The starting design was a nanobody that sat on a largely hydrophobic patch of a bacterial cyclase/dehydrase, making most of its contacts through CDR2. The structures and binding outcomes described here all came from computation, and none was measured.

Target sequence: MIKVGRRCHIEGVTPEQVFATLSDPALISQILPRVQKTELLNRDDVARRARLVTYMSMGGLFGTIRCEGDLTWQDNREIVFTVRTPLPVETRWVLSQAVNGTDLQVIMGIDLAPLLGMMASFVPEKTVADMLGADLETALRGVARQARQTLTARAAA

Starting nanobody: EVQLVESGGGVVQPGRSLRLSCAASGFTIIKYAMHWVRQAPGKGLEWIGNILAEWLTLYNPSLKSLVTISRDDSTNTLYLQMNSLRAEDTAIYYCARSIVPKVPPEDFDYWGKGTLVTVSS

Predicted structure:
């Protein structure tokens, strides 16, 4: 399991605004650089869980991988997406109120062994972690942009 | 028809660097596992490494500090950069293709003809 985390501060938005962005399946593909498409299979707001499919552009030999997983959350505090097959991934978003905005952290764990078999022992874990970290930084910028755009649209109305 | 053509071999002085190319035709290299393998005189095949995706390149642990594998999707070309060459790096260098990430040579469905690298004073 390779684990990577990144964090940022988003000025001028509340945790509620950031959470609304992260919990919208339609916005996930605009925020996450490797997600081409999402499909919401079911959602239970009382239980705070959903079943979500993401189509992950892994490129190269792997092409696009259909990742069906569980989305769970705590309102305005945390969102977790967990895939078990074919690519085990856990992505955790943690939100907290800051003085003039929202602090956002994302933590991703990925297990390449099901895709690579015996070749998993050759994986340059630091290099892969650095690449995933760059993807997470791009995602954080996307969340910030989307959260601000929603605020601007509401103000203009 | 699938073809792999290596180039860039030749005689090079010890301590120098060399980049080999593998021009592919008849298929798109980004959809396959692309490998470099070498055979020194009188020795068996030695797997150097492969590239599986733009974010995932795997290397033989004994060679990982000496080599870099890359590709150029626009020219459908695979590259092997070799640094600090030594006499023991004298070999025929092959590129090869597989549809699985596994290493055994019997799983490579197409091979190039090879290019000779001689490291000599």
């Amino acid at each position: 399991m390779i684990k990577v985390g990144r964090r940022c501060h988003i000025e001028g938005v509340t945790p509620e605004q950031v959470f609304a962005t992260l919990s919208d399946p339609a916005l996930i593909s605009q925020i996450l650089p490797r997600v081409q498409k999402t499909e919401l299979l079911n959602r239970d707001d009382v239980a705070r869980r959903a079943r979500l499919v993401t189509y992950m552009s892994m490129g190269g030999l792997f092409g696009t991988i259909r990742c069906e997983g569980d989305l769970t959350w705590q309102d305005n505090r945390e969102i977790v997406f967990t895939v078990r097959t074919p690519l085990p991934v856990e992505t955790r978003w943690v939100l907290s109120q800051a003085v003039n905005g929202t602090d956002l952290q994302v933590i991703m764990g990925i297990d390449l062994a099901p895709l690579l078999g015996m070749m998993a022992s050759f994986v340059p874990e630091k290099t892969v972690a650095d690449m995933l970290g760059a993807d997470l930084e791009t995602a954080l910028r996307g969340v910030a942009r989307q959260a601000r755009q929603t605020l601007t649209a509401r103000a203009a109305a | 028809e699938v073809q792999l053509v290596e180039s860039g071999g030749g005689v090079v002085q010890p301590g120098r660097s060399l980049r080999l190319s593998c021009a592919a035709s008849g298929f798109t290299i980004i959809k396959y596992a692309m490998h470099w393998v070498r055979q020194a005189p009188g020795k068996g095949l030695e797997w150097i490494g492969n590239i599986l995706a733009e974010w995932l390149t795997l290397y033989n642990p004994s060679l990982k500090s000496l080599v870099t594998i890359s590709r150029d999707d626009s020219t459908n070309t695979l590259y092997l950069q070799m640094n600090s060459l030594r006499a023991e790096d004298t070999a025929i260098y092959y590129c090869a293709r597989s549809i699985v990430p596994k290493v055994p040579p019997e799983d490579f469905d197409y091979w190039g003809k090879g290019t000779l690298v001689t490291v000599s004073s």

Residues are numbered sequentially along each chain, not by an antibody scheme. In CDR2, Trp55 hydrogen-bonded to the backbone of target Met58 and lay against target Met58, Phe62, Leu112 and Met131. The binder's Leu52, Ala53 and Leu56 also gathered around Phe62, while Ile30 and Leu52 made backbone hydrogen bonds with target Leu61. A helical stretch of the target, carrying Leu116, Met119 and Phe122, was covered by the binder's Trp47, Leu56, Leu58, Pro61, Pro101 and Val103.

Round 1 changed the binder's tyrosine 59 to asparagine, and predicted affinity fell sharply. This CDR2 tyrosine had only grazed target Phe122, yet the variant could not be placed reliably on the target. So light a contact does not explain the loss, though the ring may have supported the nanobody's own structure.

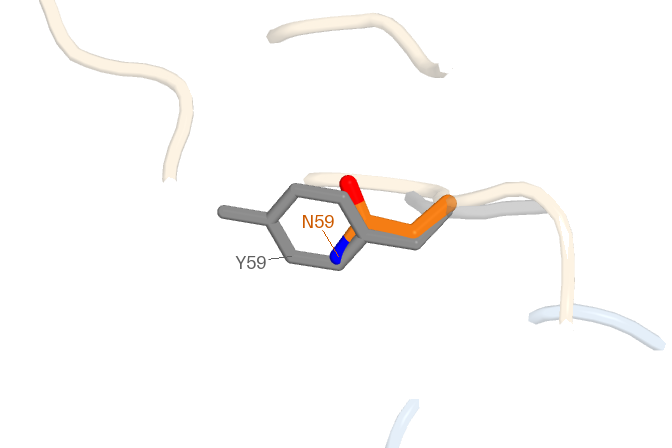
Tyrosine 59 to asparagine, overlaid on the earlier pose, with the old side chain gray and the new one orange; target residues, blue in close-ups, are too distant to appear here. Only one of the repeated predictions is pictured each time, with dashes for its possible hydrogen bonds; the text goes by what most predictions agree on, which may be fewer bonds.

Round 2 combined alanine 53 to tyrosine with glutamate 54 to glutamine, giving what was expected to be a much weaker binder than the start. Ala53 had rested on target Phe62, while Glu54 had no steady partner. No dependable pose emerged. The tyrosine may have been too bulky, but the lost charge could also have mattered.

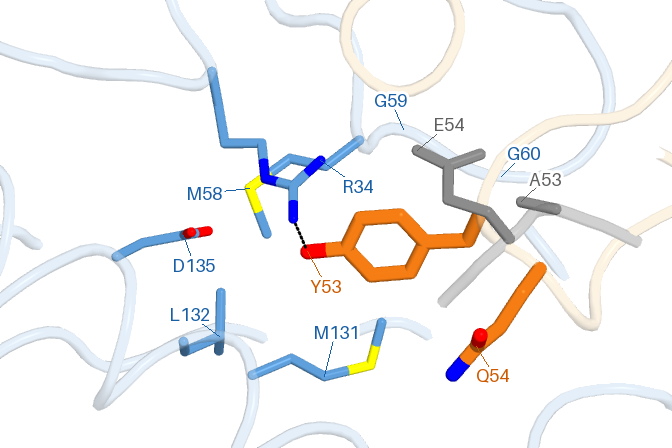
Alanine 53 to tyrosine and glutamate 54 to glutamine, with target residues including Arg34, Met58, Gly59 and Met131.

In round 3, leucine 56 to phenylalanine made the modelled interface deteriorate badly. The leucine had touched target Phe62 and Leu116, and with phenylalanine the binding position became uncertain. Both side chains are hydrophobic, so the likely problem was fitting a larger, flat ring into that space.

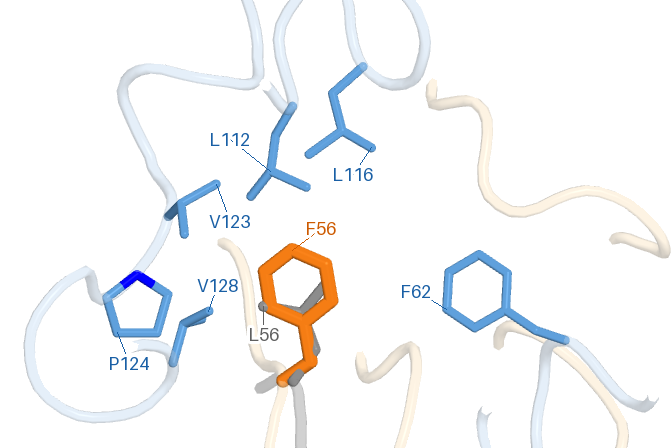
Leucine 56 to phenylalanine, among target residues including Phe62, Leu112, Leu116 and Val123.

Round 4 paired isoleucine 30 to leucine in CDR1 with alanine 53 to leucine. By the model, this variant was far less likely to bind. It had no settled pose in which to check the former bond to target Leu61 or the packing against Phe62. Extra bulk at 53 was again a suspect, though the mutations were not separated.

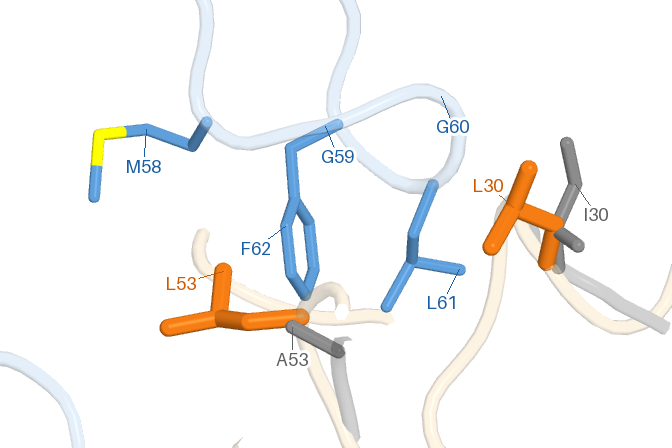
Isoleucine 30 to leucine and alanine 53 to leucine, beside target Met58 through Phe62.

With leucine 52 to threonine in round 5, predicted affinity dropped steeply. Leu52 had combined a backbone bond to target Leu61 with packing against Phe62, and the variant lacked a convincing placement. Threonine offers the same backbone groups, which suggests that its shorter, more polar side chain was the difficulty.

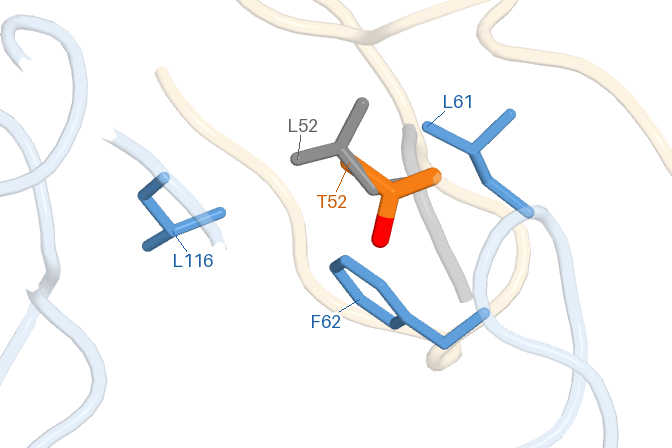
Leucine 52 to threonine, superimposed on the earlier pose, with target Leu61, Phe62 and Leu116.

Round 6 changed lysine 102 to threonine and valine 103 to serine in CDR3, and the modelled interface deteriorated severely. Thr102 lay against target Leu116 and Met119, where lysine had only brushed Met119. However, Ser103 gave up valine's contact with Met119, and the binder's Pro101 lost Leu116. The new packing apparently could not make up for the hydrophobic contacts lost on either side.

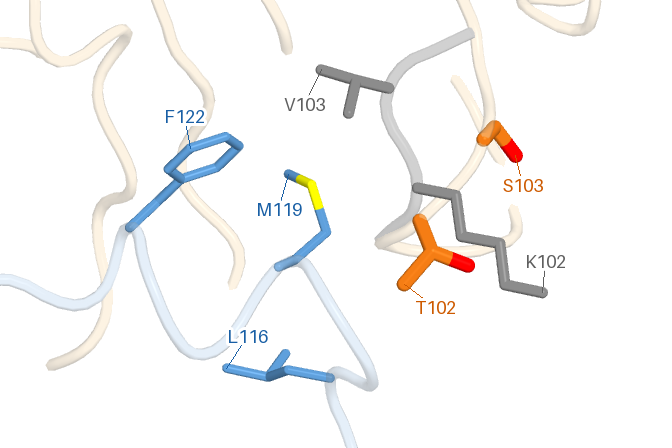
Lysine 102 to threonine and valine 103 to serine, near target Leu116, Met119 and Phe122.

Round 7 introduced lysine 31 to serine and tryptophan 55 to serine, and binding became far less likely in the model. Lys31 in CDR1 had merely skimmed target Gly60 and Leu61, whereas Trp55 had spanned a hydrophobic cluster. Removing that large ring was the more plausible reason why no clear pose remained, although this pair alone could not establish it.

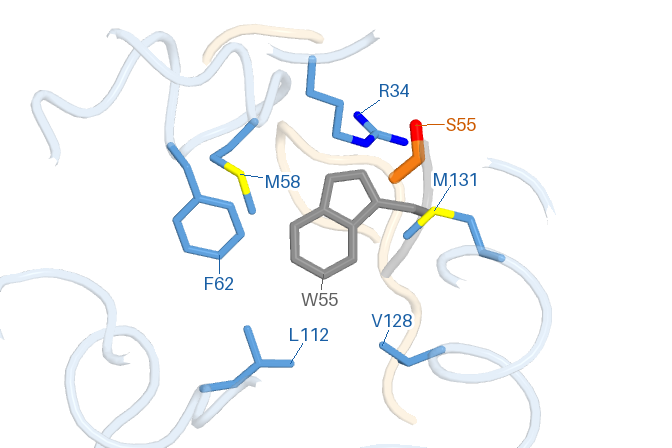
Tryptophan 55 to serine, overlaid on the earlier pose, with target residues including Met58, Phe62, Leu112 and Met131.

Isoleucine 30 to aspartate and alanine 53 to methionine came together in round 8, and predicted affinity fell far below that of the start. The original residues had met target Leu61 and Phe62, respectively, and the variant's position was unresolved. Either a new charge near that segment or a long side chain replacing alanine's methyl group could have disturbed the fit.

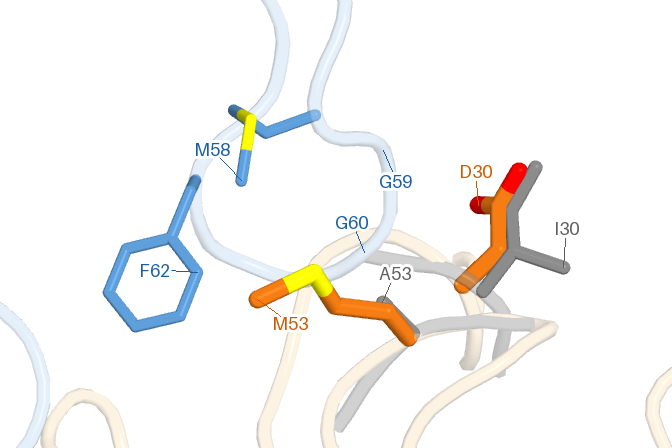
Isoleucine 30 to aspartate and alanine 53 to methionine, with target Met58, Gly59, Gly60 and Phe62.

Round 9 coupled isoleucine 30 to aspartate with valine 103 to proline, and the result was expected to be a far weaker binder. These positions had contacted target Leu61 and Met119, but the model now found no trustworthy arrangement. Proline restricts the backbone and might have reshaped CDR3, while the aspartate's share remained unknown.

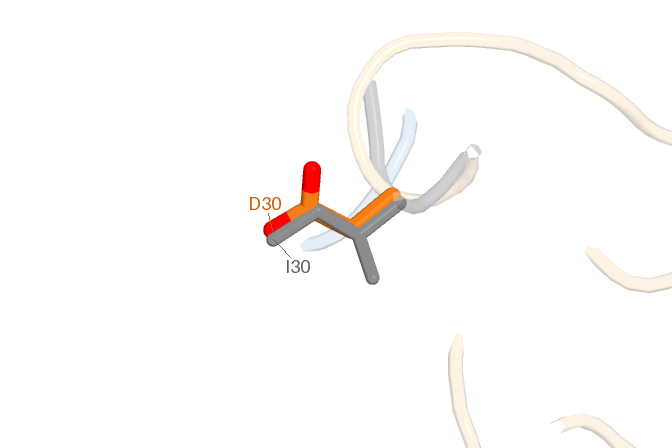
Isoleucine 30 to aspartate, superimposed on the earlier pose, with no target residue near enough to draw.

In round 10, leucine 52 to tyrosine caused a large fall in predicted affinity. Leucine's contacts with target Leu61 and Phe62 gave way to an uncertain pose. Since both the smaller threonine and the larger tyrosine had fared poorly, this position seemed to depend on leucine's size and nonpolar shape.

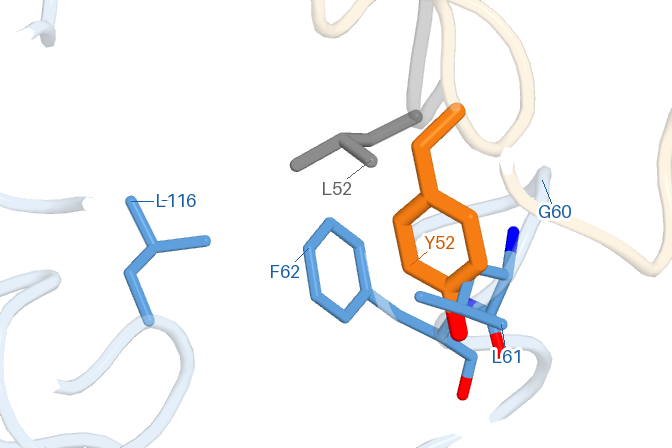
Leucine 52 to tyrosine, laid over the earlier pose, with target Gly60, Leu61, Phe62 and Leu116.

Round 11 changed asparagine 50 to valine in CDR2, and predicted affinity rose. Both residues made only glancing contact with target Met119, so the contacts did not explain the gain. Valine may have suited the nonpolar surroundings or steadied the start of CDR2. This variant replaced the starting design as the running best.

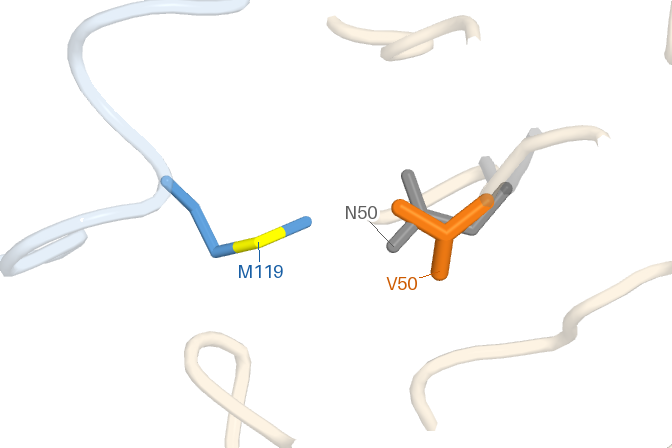
Asparagine 50 to valine, beside target Met119.

On that background, round 12 changed tryptophan 55 to isoleucine, and the modelled interface deteriorated greatly. Tryptophan had bonded to the backbone of target Met58 while also reaching Phe62, Leu112 and Met131, and the variant could not be positioned with confidence. Isoleucine is hydrophobic, but it probably fell short because it lacks the ring's breadth and its hydrogen-bond donor.

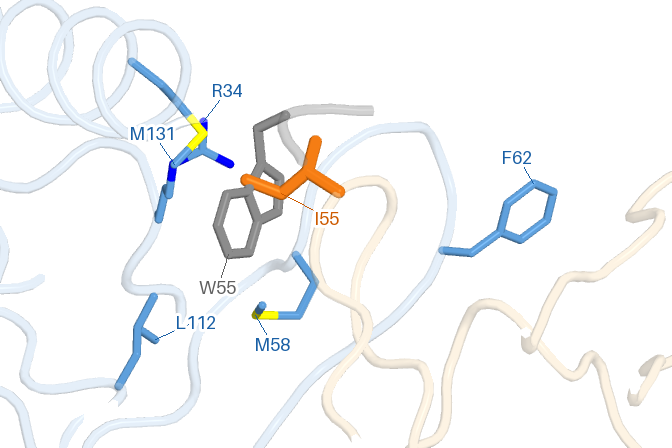
Tryptophan 55 to isoleucine, with target Arg34, Met58, Phe62, Leu112 and Met131.

Round 13 combined lysine 102 to threonine with valine 103 to tryptophan, and the variant was expected to be a stronger binder. In the running best, both positions had only brushed target Met119. Thr102 still did, but Trp103 settled against it, and aromatic rings generally pair well with methionine. The contrast with round 6, which also included Thr102, pointed toward position 103, although the backgrounds differed and neither mutation was tested alone. Both were carried forward with Val50.

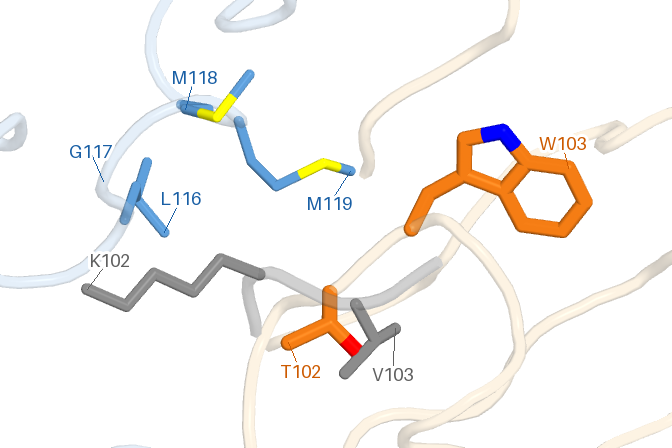
Lysine 102 to threonine and valine 103 to tryptophan, next to target Leu116 through Met119.

Tryptophan 55 to methionine, in round 14, left the nanobody much less likely to bind than the running best, by the model. Trp55 had held its earlier contacts and also reached target Val128, while the methionine variant had no well-defined pose. Together with the serine and isoleucine results, this suggested a need for tryptophan's broad surface, its hydrogen bond, or both.

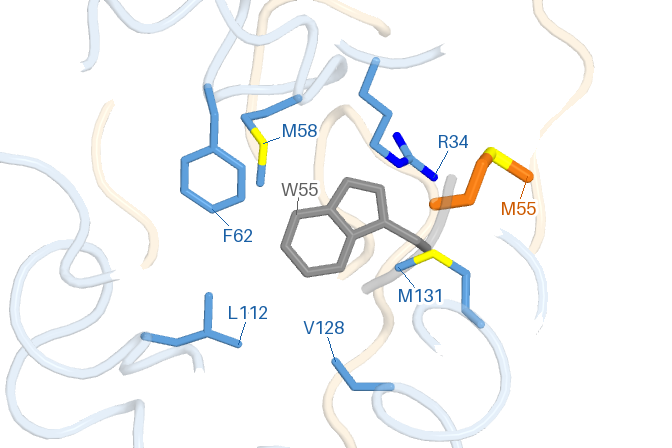
Tryptophan 55 to methionine, overlaid on the earlier pose, with target residues including Met58, Phe62, Val128 and Met131.

Round 15 changed isoleucine 30 to glutamate and valine 100 to threonine, and the modelled interface improved. In the running best, Ile30 had only grazed target Gly60 and Leu61, whereas Glu30 hydrogen-bonded to the Gly60 backbone. Glycine has no side chain to shield its backbone from a polar partner. Position 100 in CDR3 touched target Leu61 lightly both before and after. The new bond was a plausible contributor, but its effect was not isolated. Both mutations joined the running best.

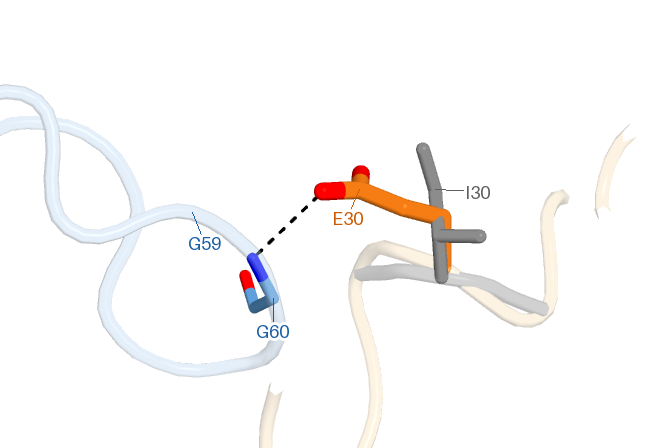
Isoleucine 30 to glutamate, beside target Gly59 and Gly60.

In round 16, alanine 53 to glutamate sent predicted affinity sharply down. Alanine had simply rested against target Phe62, while Glu53 contacted Gly59 and Phe62 and bonded to the backbones of Gly60, Leu61 and Phe62. Meanwhile, the binder's Glu30 exchanged its Gly60 bond for a backbone bond with Leu61, and Leu52 lost its own bond to Leu61. The added contacts may not have repaid that rearrangement or the cost of burying a charge. Like the other variants with larger residues at 53, this one was dropped.

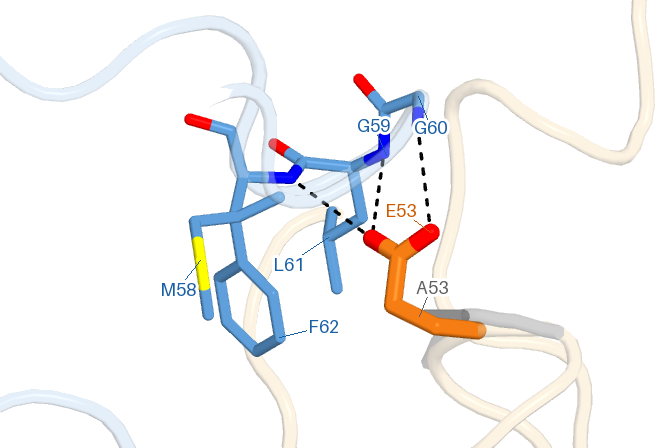
Alanine 53 to glutamate, alongside target Met58 through Phe62.

The best design overall was the one from round 15, which was expected to be a much stronger binder than the start. It carried isoleucine 30 to glutamate, asparagine 50 to valine, valine 100 to threonine, lysine 102 to threonine and valine 103 to tryptophan, and its interface was modelled with confidence.

Final nanobody: EVQLVESGGGVVQPGRSLRLSCAASGFTIEKYAMHWVRQAPGKGLEWIGVILAEWLTLYNPSLKSLVTISRDDSTNTLYLQMNSLRAEDTAIYYCARSITPTWPPEDFDYWGKGTLVTVSS

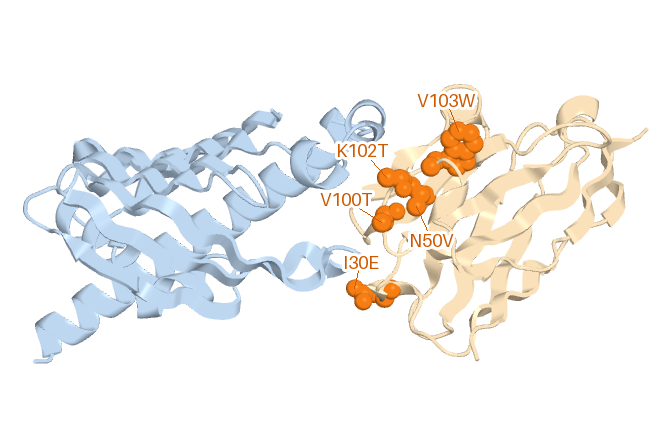
The whole final complex, with the target pale blue, the binder pale orange and the side chains that differ from the start as orange spheres.

For this target, the predictions favored a closely fitted hydrophobic CDR2 around target Phe62. That meant tryptophan at binder position 55 for broad packing and a bond to the Met58 backbone, leucines at 52 and 56, and a small alanine at 53. The binder's Trp47, Leu58, Pro61 and Pro101 covered the neighboring helical surface, though no alternatives were tried there. Around this core, the predictions favored valine at 50, a large aromatic at 103 against target Met119, and glutamate at 30 within reach of the target's Gly60 backbone. The latter two were supported only in combination with threonines at 102 and 100, respectively.

The changes to avoid, by the model, were shrinking Trp55, resizing Leu52, putting a ring at 56, enlarging Ala53, and swapping Tyr59 for asparagine despite its slight contact. Pairs containing aspartate at 30, or serine or proline at 103, also fared poorly. Extra contacts did not raise predicted affinity when they came at the expense of existing ones, and the variants that advanced all left the CDR2 residues around Phe62 unchanged.